Biochemist: The target is a putative gamma-glutamylcyclotransferase from Actinomycetes: MSSAEAERAVPLFVYGTLLFPEVVRALIGRVPEVGPATVTGWRAARLRGRLYPGLVPTAEADGPDRATAGLVLLGLAARERAILDAFEGEAYETRPLLLTDGLPAMAYLWRDLAEAMPENWDARVFADRHLTDYALRCATWRAGLADPAP

The starting minibinder is: MSDKRLLNLYLTYLKVAGQIPILGKEYGKILRKKGKEYYKEVKKRFSKKTIKKLIKKAKRIIKKNQ

Structure prediction before any mutation:
């Protein structure tokens, strides 16, 4: 198994817009199995000028107990993971993190820390104000993606 | 599964539980089912006092991260 295949075999930790089944279904066509997950040392930050967050390191002043709660997406096929990777794009780095329960998971880390705002992203505000339109954007993006050849 | 790992899984579920209402019916159903399963196992292995302490710890962490 190649390193890329091994990375795709581990669960995907999600903390932002992929928390929502409306978004995930729009991108990969189904709602995968999920489990609860938490990481320490990282926060889901608001990003300047964007509706979606980025996972960035916590500040030293926040202490070692600073944590972000989210989900792991389980049982993703390689093609499904590739779609999510393409959707998130080059602004995120995909890396393994250790979950608080001791298991590894891949996560999308925001590259440009200068764009991270001091406040954390609020999933409730996103769900209330932006989720429906954002899921439509995801579906439109997915429909424009070339279908794989038979 | 070890007692320590079960407690860590249950604590993790408690930290996420505040998000369940906004995650919709599909993920809410899955996560509540897992939470019930974890709680059933936790009750078998740990005292009410230990469980109460764990719940208090999770609530503090949730407040701290708001």
């Amino acid at each position: 198994m190649s390193s890329a295949e091994a990375e795709r075999a581990v669960p995907l930790f999600v903390y932002g817009t992929l928390l929502f089944p409306e978004v995930v279904r729009a991108l990969i066509g189904r709602v995968p199995e999920v489990g609860p997950a938490t990481v320490t040392g990282w926060r889901a930050a608001r990003l300047r000028g964007r509706l979606y967050p980025g996972l960035v390191p916590t500040a030293e002043a926040d202490g070692p107990d600073r944590a972000t709660a989210g989900l792991v997406l389980l049982g993703l096929a390689a093609r499904e993971r590739a779609i999510l990777d393409a959707f998130e794009g080059e602004a995120y780095e995909t890396r393994p993190l250790l979950l608080t329960d001791g298991l590894p998971a891949m996560a999308y880390l925001w590259r440009d820390l200068a764009e991270a705002m001091p406040e954390n992203w609020d999933a409730r505000v996103f769900a209330d104000r932006h989720l429906t339109d954002y899921a439509l954007r995801c579906a439109t993006w997915r429909a424009g993606l070339a279908d794989p050849a038979p | 599964m070890s007692d320590k790992r079960l407690l860590n899984l249950y604590l993790t579920y408690l930290k996420v539980a505040g998000q369940i209402p906004i995650l919709g019916k599909e993920y809410g159903k899955i996560l509540r089912k897992k939470g019930k399963e974890y709680y059933k196992e936790v009750k078998k292995r740990f005292s009410k006092k230990t469980i109460k302490k764990l719940i208090k710890k999770a609530k503090r962490i949730i407040k701290k991260n708001q």

Structural biologist: Every structure and binding effect here is predicted rather than measured.

Biochemist: The binder's Lys34, in helix 2, forms a salt bridge with target Glu33 and touches Gly35. Does isoleucine in its place weaken or strengthen the grip?

Structural biologist: It strengthens the predicted grip. Ile34 rests against target Pro36, whose nonpolar ring probably suits it. This variant becomes the parent sequence, the basis for subsequent substitutions and comparisons.

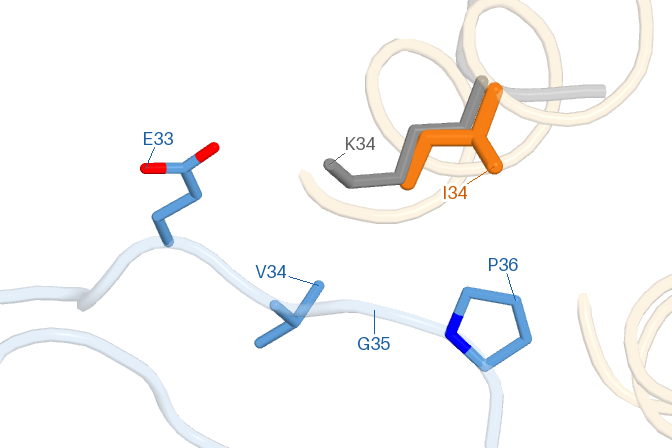
Isoleucine (orange) in place of Lys34 (gray), with target Glu33, Gly35 and Pro36 in blue. Each close-up shows one of several predicted models, with close polar atoms joined by dashes; the discussion ignores those that don't recur across predictions.

Biochemist: The binder's Leu9, in helix 1, touches target Asp101. Might a variant with phenylalanine there bind more poorly?

Structural biologist: Yes, poorer binding is expected, so leucine stays. The ring still meets Asp101, while the binder's helix 3 loses bonds to target Asp65 and Arg66. The local contact doesn't explain why.

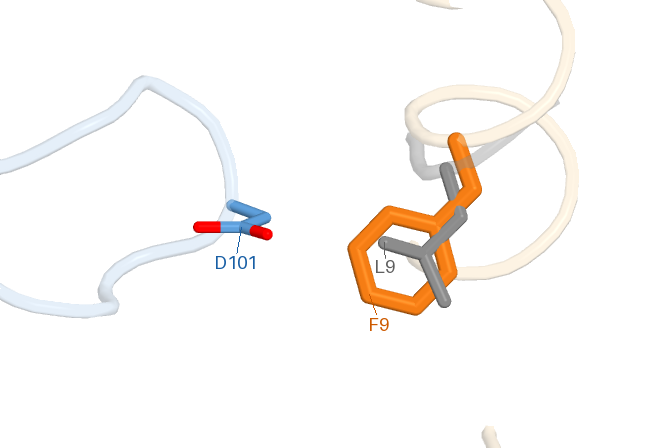
Phenylalanine in place of Leu9, with target Asp101.

Biochemist: Binder Gln19, in helix 1, only grazes target Leu19 and Ala69. Is methionine in its place a gain or a loss?

Structural biologist: A predicted gain, and it joins the parent sequence. Methionine settles against both residues and target Gly70, while binder Ile22 reaches target Ala127. A flexible, greasy chain likely suits this nonpolar patch better than an amide.

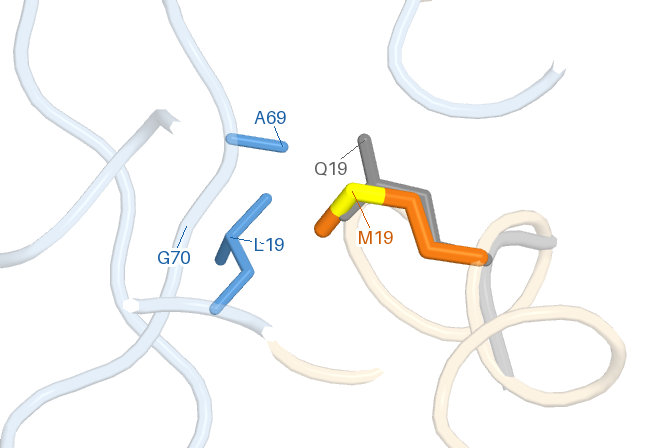
Methionine in place of Gln19, with target Leu19, Ala69 and Gly70.

Biochemist: Arg5, in helix 1, hydrogen-bonds to the backbone of target Asp101. Does leucine in its place loosen or tighten the grip?

Structural biologist: Neither, as modelled, so arginine stays. Leucine merely brushes Asp101, and helix 3 sheds some contacts. That hydrogen bond seems dispensable.

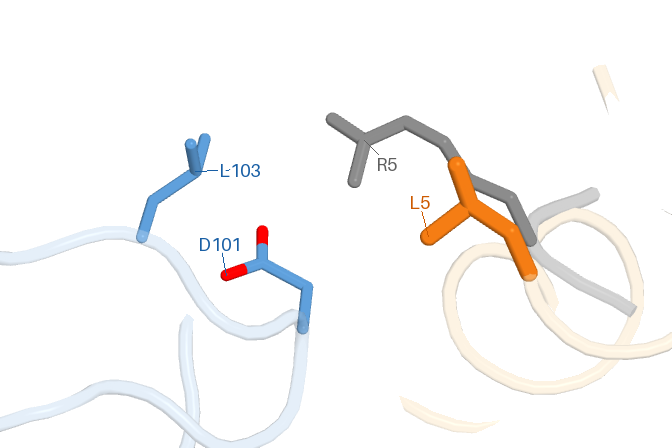
Leucine in place of Arg5, with target Asp101 and Leu103.

Biochemist: Might valine in place of Leu9, which lies against target Asp101, give poorer binding?

Structural biologist: No; similar binding is expected, and leucine remains. The shorter valine makes no lasting contact, suggesting that leucine's contributes little.

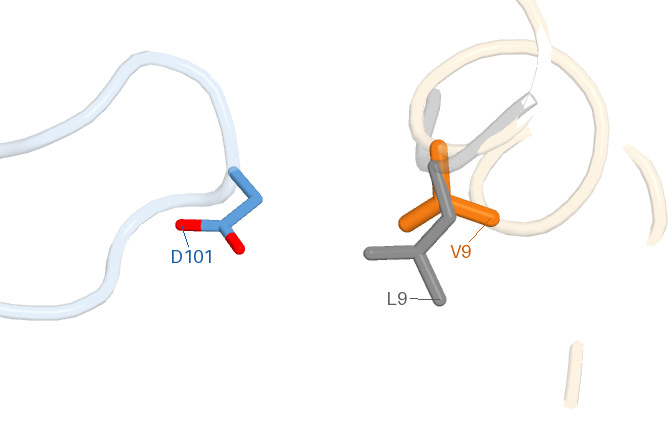
Valine in place of Leu9, with target Asp101.

Biochemist: Arg60, in helix 3, pairs with target Asp65 in the first round but has no consistent partner now. Is histidine there a gain or a loss?

Structural biologist: A predicted wash, so arginine stays. Histidine finds no partner either, probably explaining the indifference, though binder Asn65 loses its packing against target Ala67.

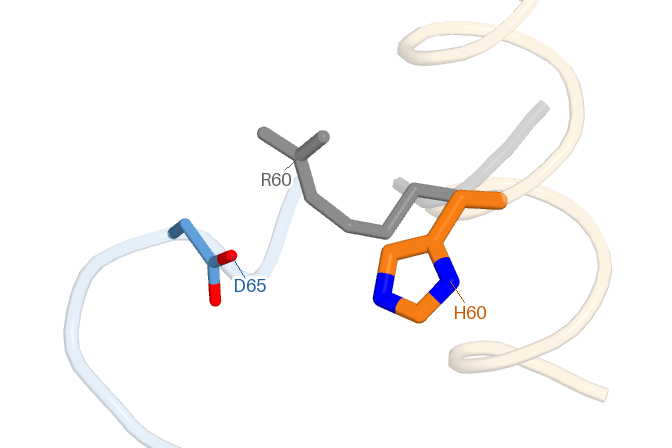
Histidine in place of Arg60, with target Asp65.

Biochemist: Leu23, in helix 1, nestles against target Leu19 and Phe20. Does lysine in its place weaken or strengthen the grip?

Structural biologist: It greatly weakens the computed grip and is dropped. Lysine holds no contact. Binder Met19 and Ile22 lose contacts too, while Ile20 moves onto target Leu19, Ala69 and Gly70. Burying a charge is costly, which probably shifts the helix.

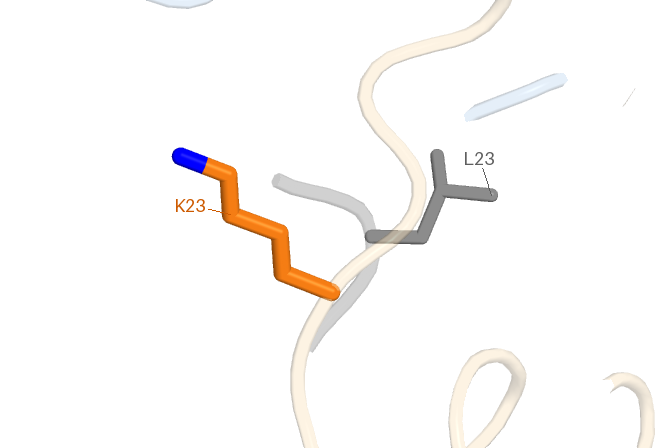
Lysine in place of Leu23, with the old binder overlaid on the new pose and no target residue close enough to draw.

Biochemist: In helix 3, lysine replaces the unengaged Arg60, and tyrosine replaces Asn65, which hydrogen-bonds to target Arg66, Ala67 and Asn120. Might this variant bind more poorly?

Structural biologist: No; predicted binding is similar, and neither substitution is kept. Neither new residue engages steadily, and binder Lys64 loses its backbone bond to target Arg66. These bonds near the binder's end appear expendable.

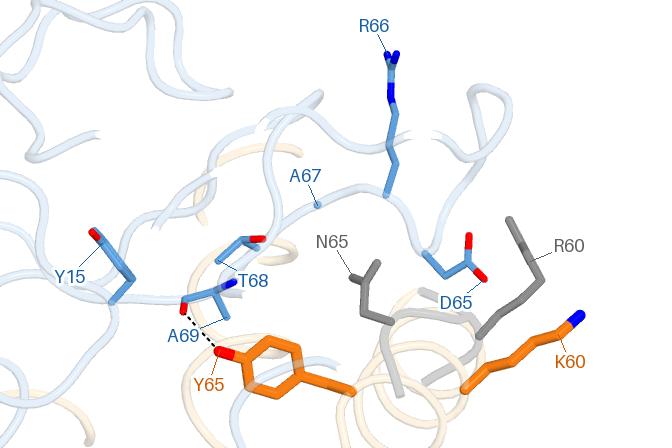
Lysine and tyrosine in place of Arg60 and Asn65, with target Asp65, Arg66 and Ala67.

Biochemist: Val16, in helix 1, sits on target Pro36. Is leucine in its place a gain or a loss?

Structural biologist: A large predicted loss, so valine stays. Leucine keeps Pro36 and adds target Ala69 and Gly70, but binder Lys15 leaves target Thr38, and binder Met19 comes off target Leu19 and Ala69. The extra bulk may crowd out its neighbours.

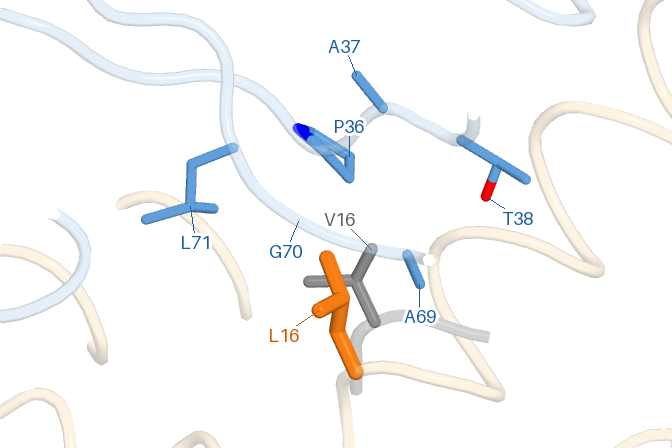
Leucine in place of Val16, with target Pro36, Ala69 and Gly70.

Biochemist: Thr12, in helix 1, touches target Pro36 and Ala37. Does aspartate in its place weaken or strengthen the grip?

Structural biologist: It strengthens the modelled grip and is kept. Aspartate retains both contacts and hydrogen-bonds to target Thr38 and Thr100. Their hydroxyls suit a carboxylate, apparently outweighing the loss of binder Met19's contacts. Binder Lys15 and Val16 also reach target Ala69.

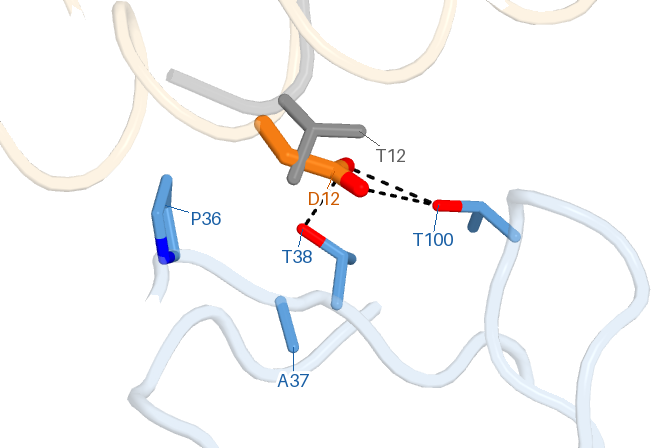
Aspartate in place of Thr12, with target Pro36, Ala37, Thr38 and Thr100.

Biochemist: Ile22, in helix 1, lies among target Phe20, Ala123, Arg124 and Ala127. Might glutamate there give poorer binding?

Structural biologist: Yes, much poorer binding is expected, so isoleucine stays. Glutamate only skims Arg124, and neighbouring contacts rearrange. The patch probably needs nonpolar cover despite that positive charge.

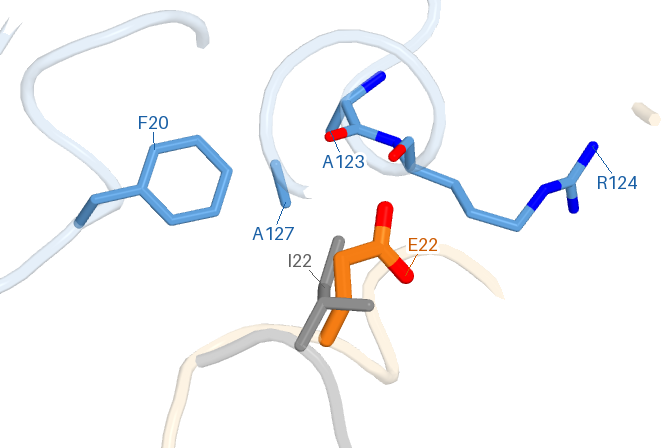
Glutamate in place of Ile22, with target Phe20, Ala123, Arg124 and Ala127.

Biochemist: Tyrosine replaces Asp12, partner of target Thr38 and Thr100, and isoleucine replaces helix 2's Tyr27, which contacts target Pro21, Val31, Val34 and Leu71. Gain or loss?

Structural biologist: A large predicted loss; neither is kept. The binder cannot be placed reliably, so its contacts are unknown. Lost hydrogen bonds, lost aromatic packing or both could be responsible.

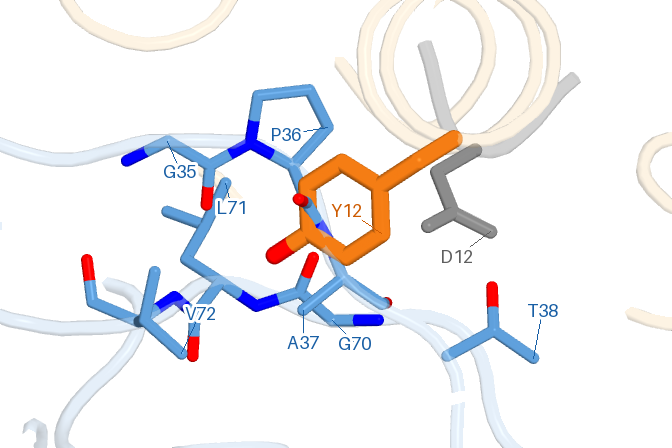
Tyrosine in place of Asp12, overlaid on the earlier pose, with target Pro36, Thr38 and Leu71.

Biochemist: Tyrosine replaces Leu9, beside target Asp101, and isoleucine replaces helix 3's Lys64, which touches target Asp65 and Arg66. Is the grip weaker or stronger?

Structural biologist: It is predicted to be stronger, and both enter the parent sequence. Tyr9 spans target Thr100 and Asp101. Ile64 keeps the Asp65 contact and a backbone bond to Arg66. Broader packing or relief of lysine's repulsion with Arg66 may help, but neither substitution is isolated.

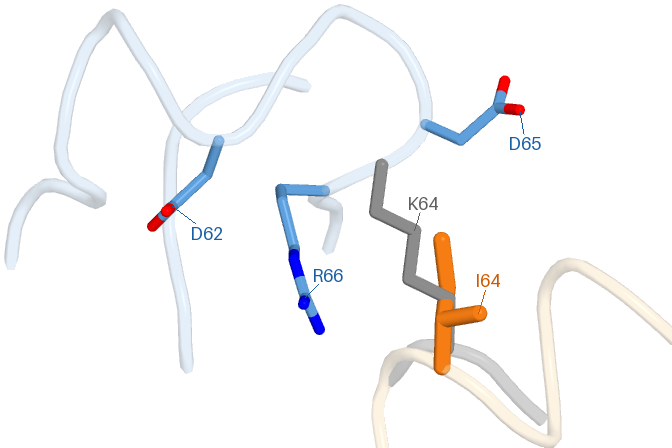
Isoleucine in place of Lys64, with target Asp62, Asp65 and Arg66.

Biochemist: Tyr13, in helix 1, leans on target Pro36. Might tryptophan in its place give poorer binding?

Structural biologist: No; similar binding is expected, and tyrosine stays. Tryptophan also covers Pro36, though binder Leu31 loses touch with it. Either aromatic side chain seems sufficient.

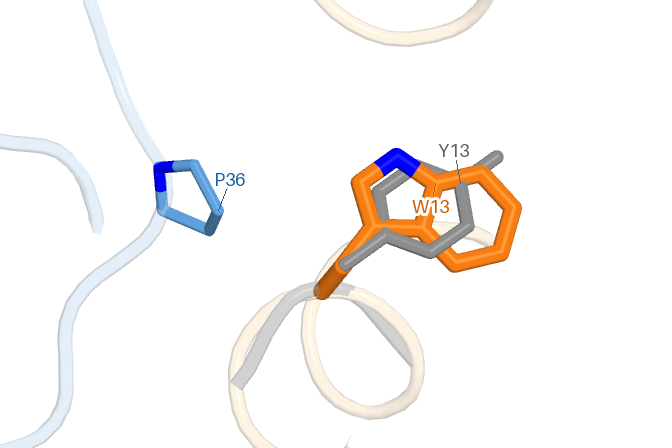
Tryptophan in place of Tyr13, with target Pro36.

Biochemist: Is glycine in place of Tyr13, over that same proline, a gain or a loss?

Structural biologist: A large computed loss, so it is dropped. Glycine scarcely reaches Pro36, and its flexibility may also destabilize the helix.

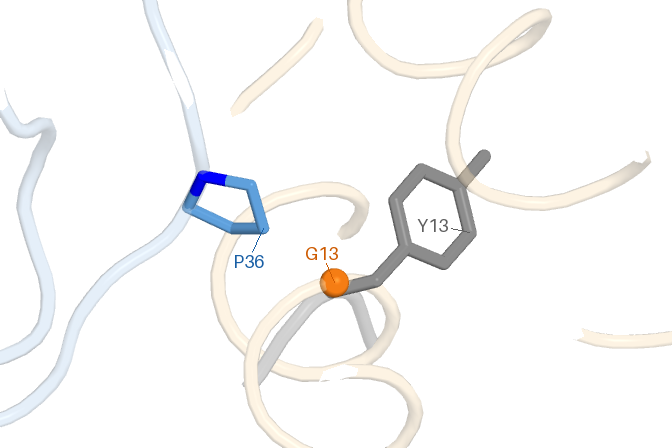
Glycine in place of Tyr13, with target Pro36.

Biochemist: Binder Asn65 hydrogen-bonds to the backbone of target Asp65 and Ala67 and contacts Arg66 and Asn120. Does glutamine in its place weaken or strengthen the grip?

Structural biologist: It weakens the predicted grip, so asparagine stays. Glutamine keeps the bond to Asn120, touches target Ala67 and Thr68 and bonds to Ala69's backbone, while binder Ile64 leaves target Asp65. Since the earlier tyrosine variant sheds contacts here with little predicted effect, lost bonds alone don't explain this.

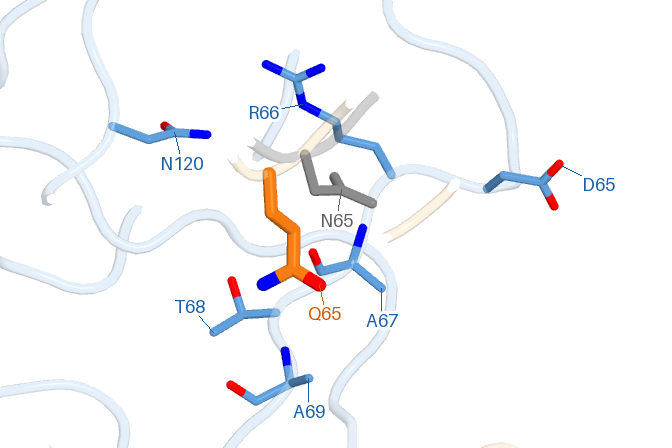
Glutamine in place of Asn65, with target Asp65, Ala67, Thr68, Ala69 and Asn120.

Biochemist: Which design comes out best?

Structural biologist: The one carrying Tyr9, Asp12, Met19, Ile34 and Ile64, with a confidently modelled interface and far better predicted binding than the start: MSDKRLLNYYLDYLKVAGMIPILGKEYGKILRKIGKEYYKEVKKRFSKKTIKKLIKKAKRIIKINQ

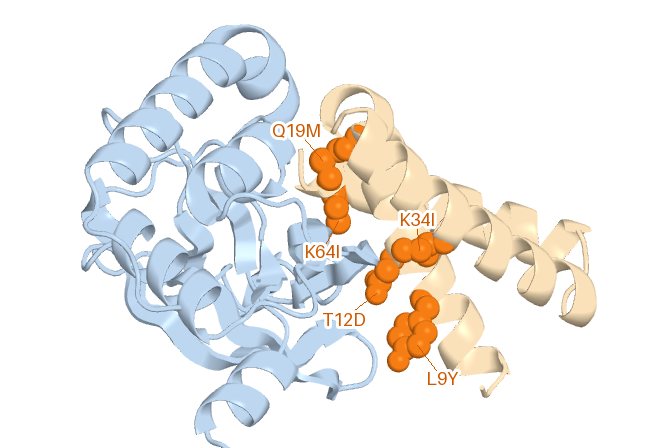
The final complex, target pale blue and binder pale orange, with substituted side chains as orange spheres.

Biochemist: What does this target want from a binder?

Structural biologist: The predictions favor nonpolar side chains at binder positions 22 and 23 against target Phe20. Around target Pro36, they favor compact valine at 16, an aromatic ring at 13 and isoleucine at 34, with aspartate at 12 bonding to the target's threonines. Binder Tyr27 covers a hydrophobic patch, though its separate contribution is untested, and Tyr9 and Ile64 are favored together. Positions 5 and 60 appear tolerant. The predictions disfavor charge at 22 or 23, leucine at 16, glycine at 13, phenylalanine at 9 and glutamine at 65.